The target is GTP cyclohydrolase III from Candidatus Hadarchaeia. The site is a mostly helical surface with a neighbouring loop, and the binder is an 86-residue helical minibinder.

Target sequence: MRKIQITVIQVDCYGPWTVTPSPKPESELQILQSRLYADLQEKFSSLGGLVFQARQDNMLAISNGLTMEDHRRIQMEIVERFPVTVSMGVGCAEKPYDAQVAATLALQSTGSSRNPDRKSKLAGTTVVPPDEDWVEIVHMDVNHSTLLTDTKPIYETQLLINEILTFLMKRMLRHGGMVFYMGGDNFMAVSNGIDEKVLIEILKDLKLELGVEMKAGLGKARRAANAAKLASQALHEIRSGKSRTNIIVKCED

Starting binder: MSEEEKKAIQELMESILRLAFAVKNNFPGKEGEEIALEIGEVALGVYIYLLPLVESEEEKAEILKAVRKAVDKVYAEYDEYKRRRS

Here is the predicted structure of the unmutated complex.
């Protein structure tokens, strides 16, 4: 059975930094979060993974191909470089949402993030055997050649982006998928097991409800880095006019 | 901290990590994985509990260098082991 592996990453004991008795300045918190995200992205991607920002102090990685020992090595490198530790939960399932739930439960079994004794905990399960590793990623691009899009103030455009994100998140969640904002007009979904016809209908409904037309490249591979690369290549082929459909699929091997 | 003590810390880290890998490799499955994770957690204790007791930033950096050498050495051995079995 093909499975996605998700790692939920959470900063330990973050409360003293934000609330009491001497909270850090907001700029210092933003710097820490940004540096931590960049470092984790570097470390996971070097092993074929991909990290997304989820909530403040929480990140989510597609981690197929990473062992528990790889996670432990990352934790040691983080504690060396940062004034905080991170705890991680690893989960596996056919659907991305279910893997994220399993990862969350594994993380929660190590204790609360507010517990001063929770420092660099690691729990959960990896995909075994390795031939069950599978990742499906959608890279979506907004078509905004309209005059209305080109004349909007920056903040008003951001509002539209948030409406699109919420729409996509809700619709993909019905099918066990998860959607992340990637900057600019780009969105990425973790979409294992979502039928191409379902994706077409979601994008059709988006156009009807929000007036936004989108293109999508779907990449499938054993590692997140390769799946994302294939998804972006597929999207480029749509932009170049190689396909009459709004969706192209690329598979590793 | 003396050079002899720093070398001892490096060797201890190597031994702890090698034990974790040996348990995983010889006792595959959920139980072996869990035991290996617990052993590896001891290695994290050096970073979390020992290093904060070191007052000198220069000494802390030297201890970190020794620990990093141990981690890199054992993970290189682990990566080689995986290649031979794949």
């Amino acid at each position: 059975m093909r499975k996605i592996q998700i790692t939920v990453i959470q900063v330990d004991c973050y409360g003293p930094w934000t609330v009491t008795p001497s909270p850090k300045p907001e700029s210092e918190l933003q710097i820490l979060q940004s540096r931590l995200y960049a470092d984790l992205q570097e470390k996971f991607s070097s092993l074929g993974g991909l990290v997304f920002q989820a909530r403040q102090d929480n990140m989510l990685a597609i981690s197929n191909g990473l062992t528990m020992e790889d996670h432990r090595r990352i934790q040691m490198e983080i504690v060396e470089r940062f004034p905080v530790t991170v705890s991680m939960g690893v989960g596996c399932a056919e659907k991305p949402y279910d893997a994220q739930v399993a990862a969350t439960l594994a993380l929660q079994s190590t204790g609360s993030s507010r517990n001063p004794d929770r420092k660099s905990k690691l729990a959960g399960t990896t995909v075994v055997p390795p031939d069950e590793d599978w990742v499906e990623i959608v890279h979506m691009d907004v078509n905004h050649s309209t005059l209305l899009t080109d004349t909007k103030p920056i903040y008003e455009t951001q509002l539209l982006i948030n409406e699109i994100l919420t729409f996509l998140m809700k619709r993909m969640l019905r099918h066990g998928g998860m959607v992340f904002y990637m900057g600019g007009d780009n969105f990425m979904a973790v979409s294992n097991g979502i039928d191409e016809k379902v994706l077409i209908e979601i994008l059709k409904d988006l156009k009807l409800e929000l007036g936004v037309e989108m293109k999508a490249g779907l990449g499938k591979a054993r590692r997140a880095a390769n799946a994302a690369k294939l998804a972006s290549q597929a999207l480029h082929e749509i932009r170049s006019g190689k396909s009459r459909t709004n969706i192209i699929v690329k598979c590793e091997d | 901290m003396s050079e002899e003590e720093k070398k001892a810390i490096q060797e201890l880290m190597e031994s702890i990590l090698r034990l974790a890998f040996a348990v995983k490799n010889n006792f595959p499955g959920k139980e072996g994985e869990e035991i290996a994770l617990e052993i590896g957690e001891v290695a994290l204790g050096v970073y979390i509990y020992l290093l904060p007791l070191v007052e000198s930033e220069e000494e802390k950096a030297e201890i970190l260098k020794a620990v990093r050498k141990a981690v890199d050495k054992v993970y290189a051995e682990y990566d080689e082991y995986k290649r031979r079995r794949s």

On the target, M68, M76 and V79 lie among the charged E69, R72, R73, E77 and E80, while the loop supplies K119, S120 and K121. Below, residues belong to the binder unless marked as the target's. All structures and outcomes here are predictions from a structural model, plausible but not verified by measurement.

## Trial 1: I48→D

I48, on helix 2, rests against target K119. Introduced into this binder, I48→D is a large setback for predicted binding. The model finds no reliable bound arrangement. Aspartate could in principle pair with lysine, but losing the nonpolar side chain probably costs more.

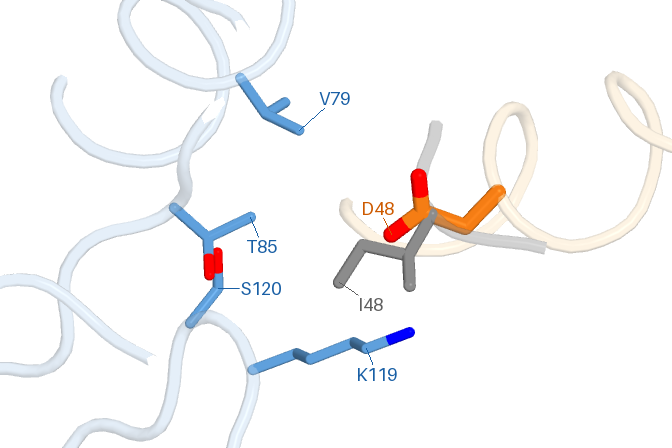
I48→D laid onto the earlier pose near target V79 and K119, with the old side chain gray, the new one orange and target residues blue. Here and below, any dashes link polar atoms that lie close in one sampled model; a bond that most other predictions lack is treated as absent in the text.

## Trial 2: L64→K

L64, on helix 3, packs against target E80. Scored with L64→K, the predicted verdict is a gain, and this becomes the running best. The lysine only grazes target E80, and Y47 loses contact with target M76. A positive charge near an acidic residue may help, though no salt bridge appears.

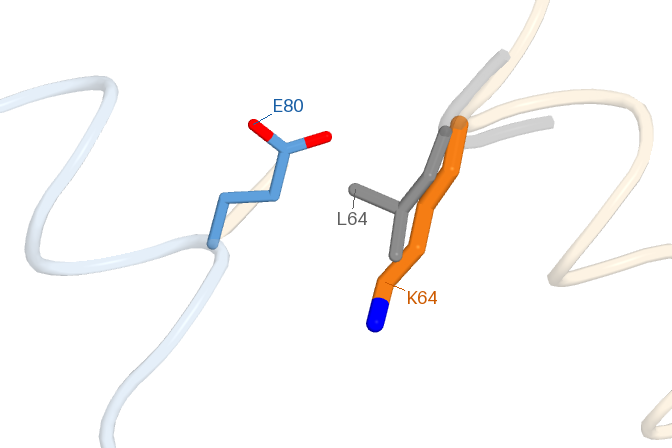
L64→K beside target E80.

## Trial 3: Y75→R

Y75, on helix 3, lies against target E69, R73 and M76 and hydrogen-bonds to the backbone of the first two. When you put Y75→R into the binder, predicted affinity falls sharply. No convincing complex emerges, plausibly because arginine removes the ring and brings positive charge toward target R73.

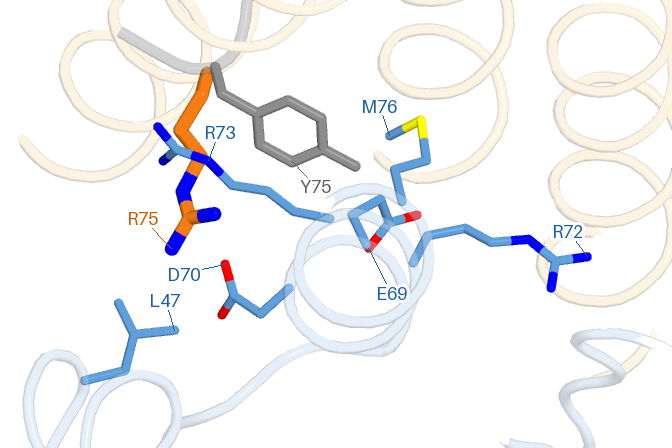
Y75→R laid onto the earlier pose near target E69, R72, R73 and M76.

## Trial 4: G40→L/Y78→E

G40, on helix 2, just brushes target R72. Y78, on helix 3, touches target E69 and hydrogen-bonds to target T67. Introduced together, G40→L/Y78→E improve predicted binding, and both carry forward.

L40 packs against target E69 and R72, while E78 makes no lasting contact. Nearby, E41 gains packing on target R72 as L37 loses its backbone hydrogen bond to it, and K64 gains a hydrogen bond to the backbone of target E80. Leucine probably fills space that glycine leaves empty, but this trial cannot separate the two substitutions.

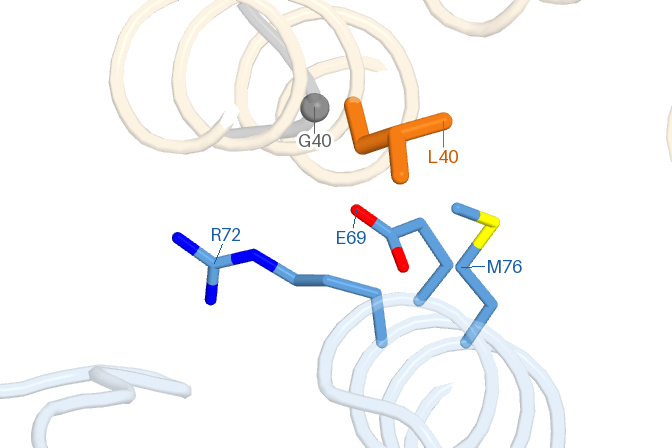
G40→L with target E69, R72 and M76.

## Trial 5: E41→T/Y47→I

On helix 2, E41 forms salt bridges with target R72 and K121, and Y47 leans on target V79 and E80. Scored with E41→T/Y47→I, the verdict is a large predicted loss. The binder cannot be placed with confidence. Threonine lacks the charge and isoleucine lacks the ring's reach, so either could be responsible.

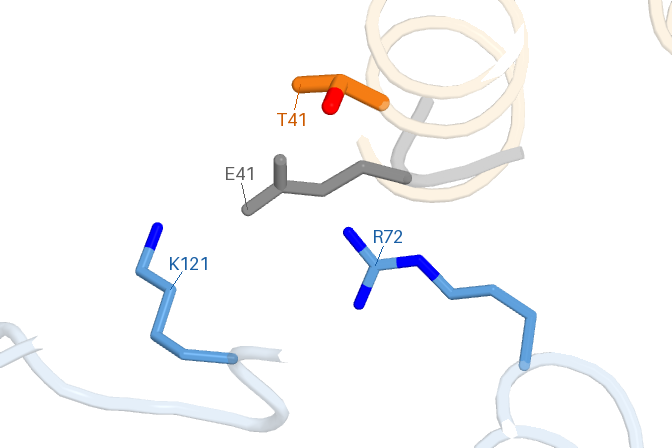
E41→T laid onto the earlier pose beside target R72 and K121.

## Trial 6: P52→E

P52, on helix 2, has no consistent contact with the target. When you put P52→E in, predicted affinity rises, making this the running best. E52 forms a salt bridge with target K119, while L17 picks up target M76 and I48 picks up target V79. The charge pair is a likely reason, and replacing proline may also steady the helix.

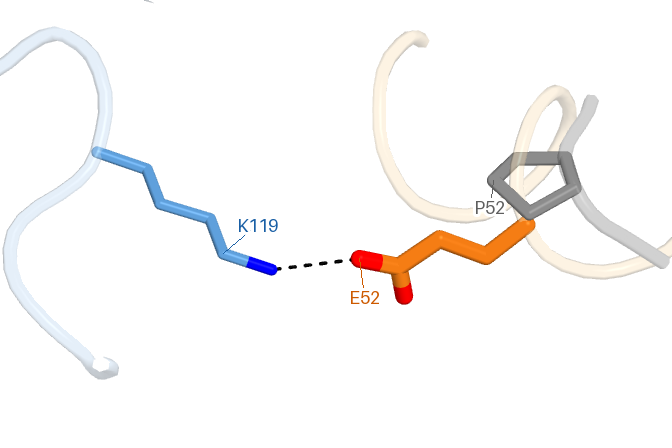
P52→E beside target K119.

## Trial 7: L40→V

L40 sits against target E69 and R72. Introduced here, L40→V is a major setback for modelled binding. Valine reaches only target R72, and L44 loses its contact with that arginine. The position seems to need leucine's reach, which supports a role for L40 in trial 4.

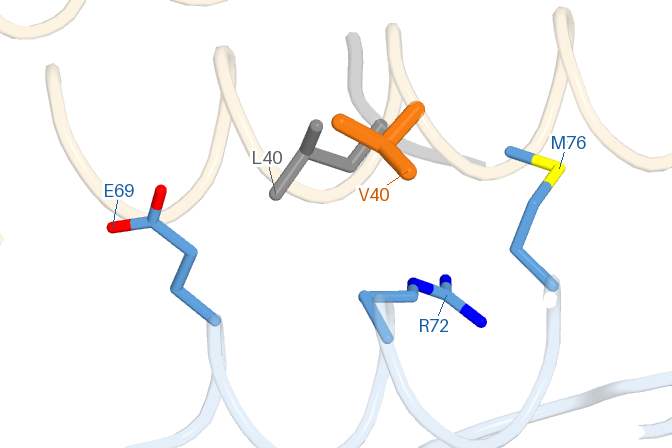
L40→V with target E69, R72 and M76.

## Trial 8: L37→K/E41→K

L37, on helix 2, touches target M68, and E41 pairs with target R72 and K121. Scored with L37→K/E41→K, the computed verdict is a heavy loss. There is no dependable pose to inspect. One lysine replaces a hydrophobic partner for methionine and the other reverses a complementary charge, so both may hurt.

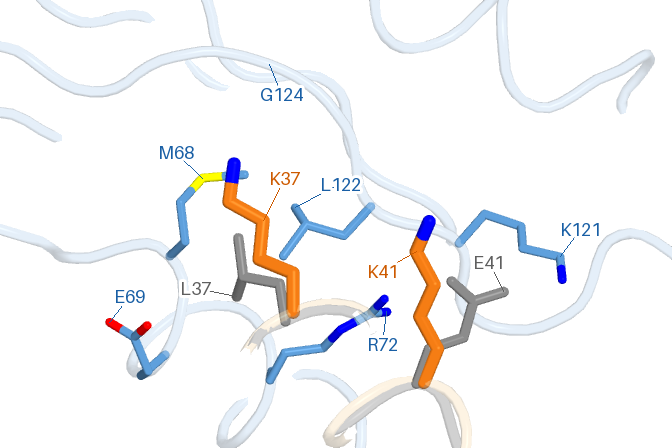
L37→K/E41→K laid onto the earlier pose near target M68, R72 and K121.

## Trial 9: Y75→H

Y75 now covers target E69 and R73 and hydrogen-bonds to the former's backbone. When you put Y75→H in, expected affinity drops steeply. Histidine keeps only the target R73 contact, and L40 also loses target E69. The smaller ring apparently cannot span the same patch or place a hydrogen bond where tyrosine does.

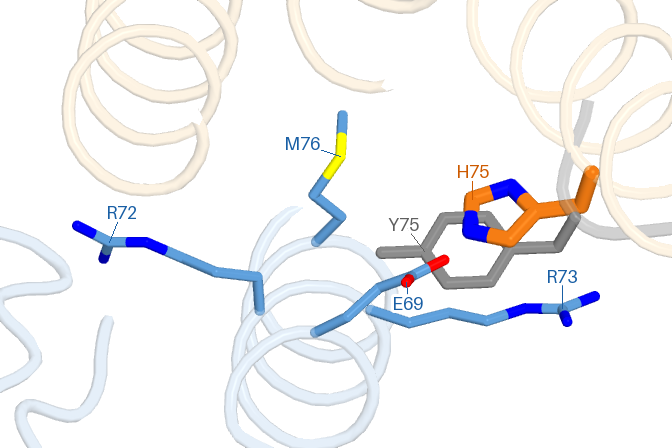
Y75→H with target E69, R72, R73 and M76.

## Trial 10: I48→Q/E52→W

I48 packs against target V79 and K119, and E52 pairs with that same lysine. Introduced into this binder, I48→Q/E52→W is a setback for predicted binding. Q48 retains target V79, but W52 finds no stable partner. Both positions let go of target K119, which probably explains the decline, though their shares are unknown.

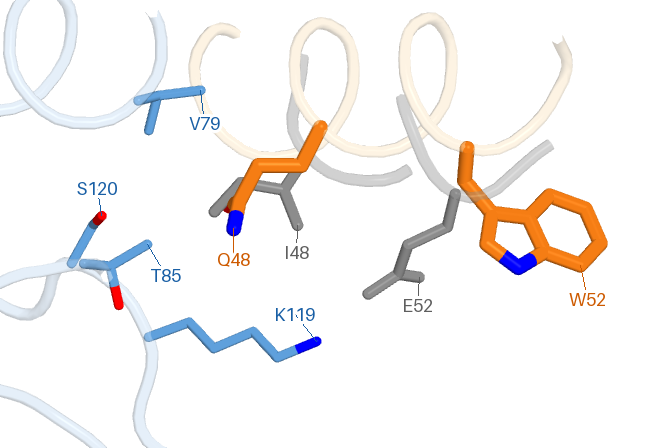
I48→Q/E52→W near target V79, T85, K119 and S120.

## Trial 11: Y75→K

Y75 provides packing on target E69 and R73, plus its backbone hydrogen bond. Scored with Y75→K, the predicted verdict is a large loss. K75 makes no persistent contact, and F21 comes off target E69. New salt bridges, from R68 to target E77 and from E78 to target R73, do not appear to make up for the missing ring.

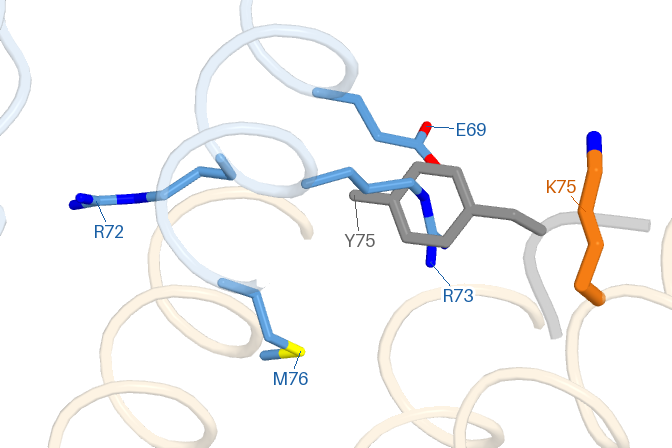
Y75→K with target E69, R72, R73 and M76.

## Trial 12: E41→K

E41 bridges target R72 and K121. When you put E41→K in alone, predicted affinity falls a long way. Both salt bridges vanish, and the lysine scarcely reaches target R72. This basic patch seems to want an acid, and the reversal could by itself account for a large loss in trial 8.

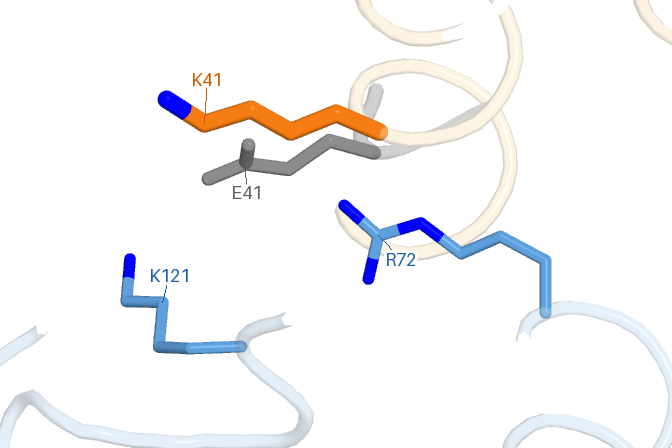
E41→K beside target R72 and K121.

## Trial 13: K24→R

K24, on helix 1, both packs against target E69 and forms a salt bridge with it. Introduced here, K24→R is a severe setback for computed binding. Arginine keeps the bridge but loses the packing, and V71 and D72 lose their hold on target R73. Charge alone seems insufficient, and the broader arginine tip may shift how the binder sits.

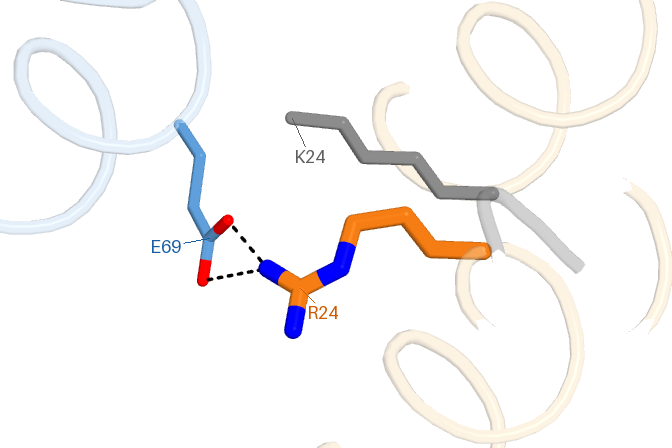
K24→R beside target E69.

## Trial 14: L40→I/Y75→K

L40 contacts target E69 and R72, while Y75 contacts target E69 and R73. Scored with L40→I/Y75→K, the verdict is a steep predicted loss. Neither new residue holds target E69, and K75 sits near the like charge of target R73. Y75→K is already damaging alone, so the isoleucine's own effect stays uncertain.

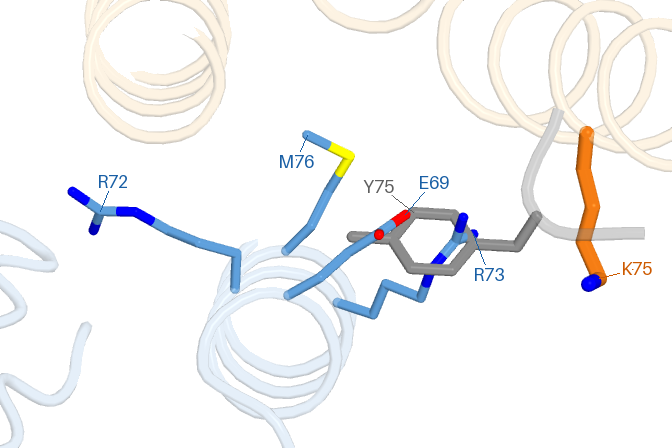
Y75→K among target E69, R72, R73 and M76.

## Trial 15: L17→F/K24→G

On helix 1, L17 touches target M76 and K24 pairs with target E69. When you put L17→F/K24→G in, modelled affinity drops sharply. F17 still meets target M76, whereas glycine gives up both the packing and the salt bridge. That loss is a likely cause, perhaps with a less stable helix, but phenylalanine may contribute too.

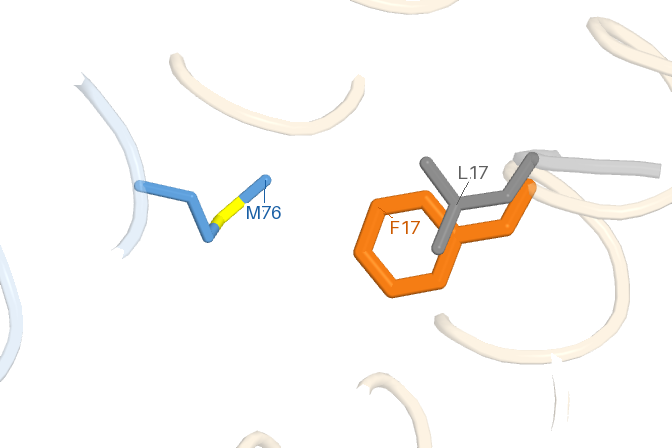
L17→F beside target M76.

## Trial 16: L51→A

L51, on helix 2, makes only glancing contact with target V79. Introduced into this binder, L51→A is a setback for predicted binding. Alanine has no regular contact with the target, and so small a change in contacts does not clearly explain the result.

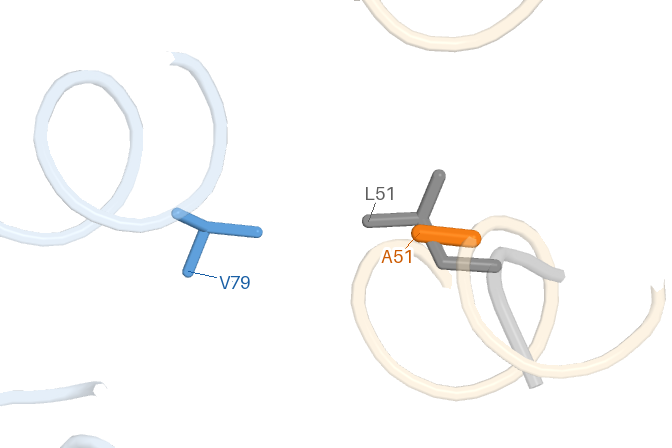
L51→A beside target V79.

## Trial 17: I48→V/K64→I

I48 rests on target V79 and K119, while K64 packs against target E80 and hydrogen-bonds to its backbone. Scored with I48→V/K64→I, the predicted verdict is a large loss. The model settles on no trustworthy pose. Shorter reach at 48, loss of the amine at 64, or both could be the cause.

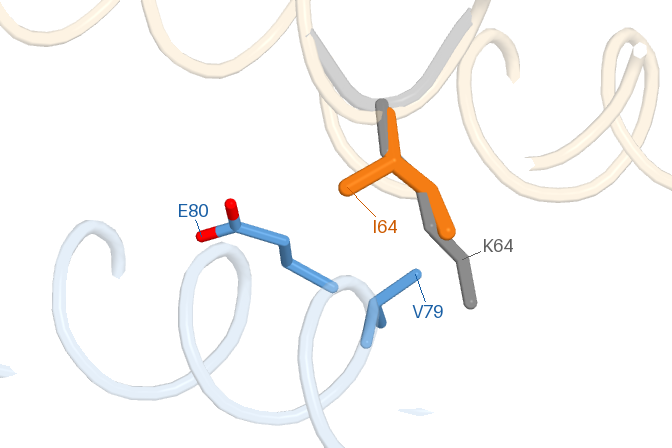
K64→I laid onto the earlier pose near target V79 and E80.

## What this target wants

The best design overall is the one from trial 6. It carries G40→L/P52→E/L64→K/Y78→E and is predicted to bind far better than the start, with a confidently modelled interface.

Final binder: MSEEEKKAIQELMESILRLAFAVKNNFPGKEGEEIALEILEVALGVYIYLLELVESEEEKAEIKKAVRKAVDKVYAEEDEYKRRRS

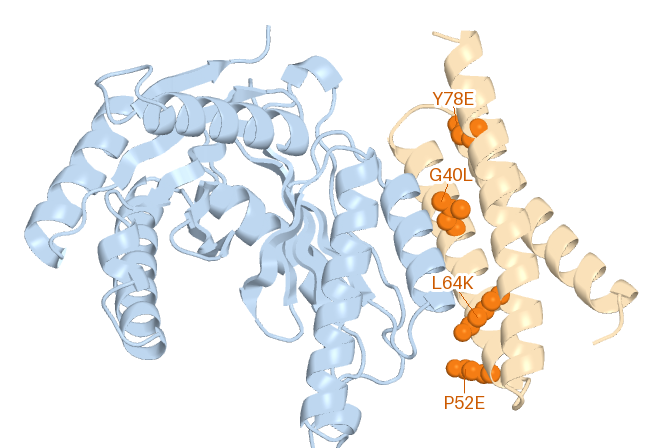
The final complex, with the target pale blue, the binder pale orange and side chains that differ from the start as orange spheres.

The predictions favor a largely nonpolar face along helix 2. L37 meets target M68, L40 spans target E69 and R72, and L44, Y47 and I48 cover the area around target M76 and V79, helped by L17 from helix 1. Single substitutions support leucine over valine at 40 and over alanine at 51. Target E69 is further enclosed by F21, K24 and Y75, with lysine preferred to arginine at 24 and tyrosine preferred to every replacement tried at 75.

Around that packing, the predictions favor complementary charges: E41 for target R72 and K121, E52 for target K119, and K64 near target E80. R68 and D72 add salt bridges to target E80 and R73 respectively, though neither is varied here. The changes to avoid, by these predictions, are a positive charge at 41 or 75, aspartate at 48, and smaller side chains at 40, 51 or 75.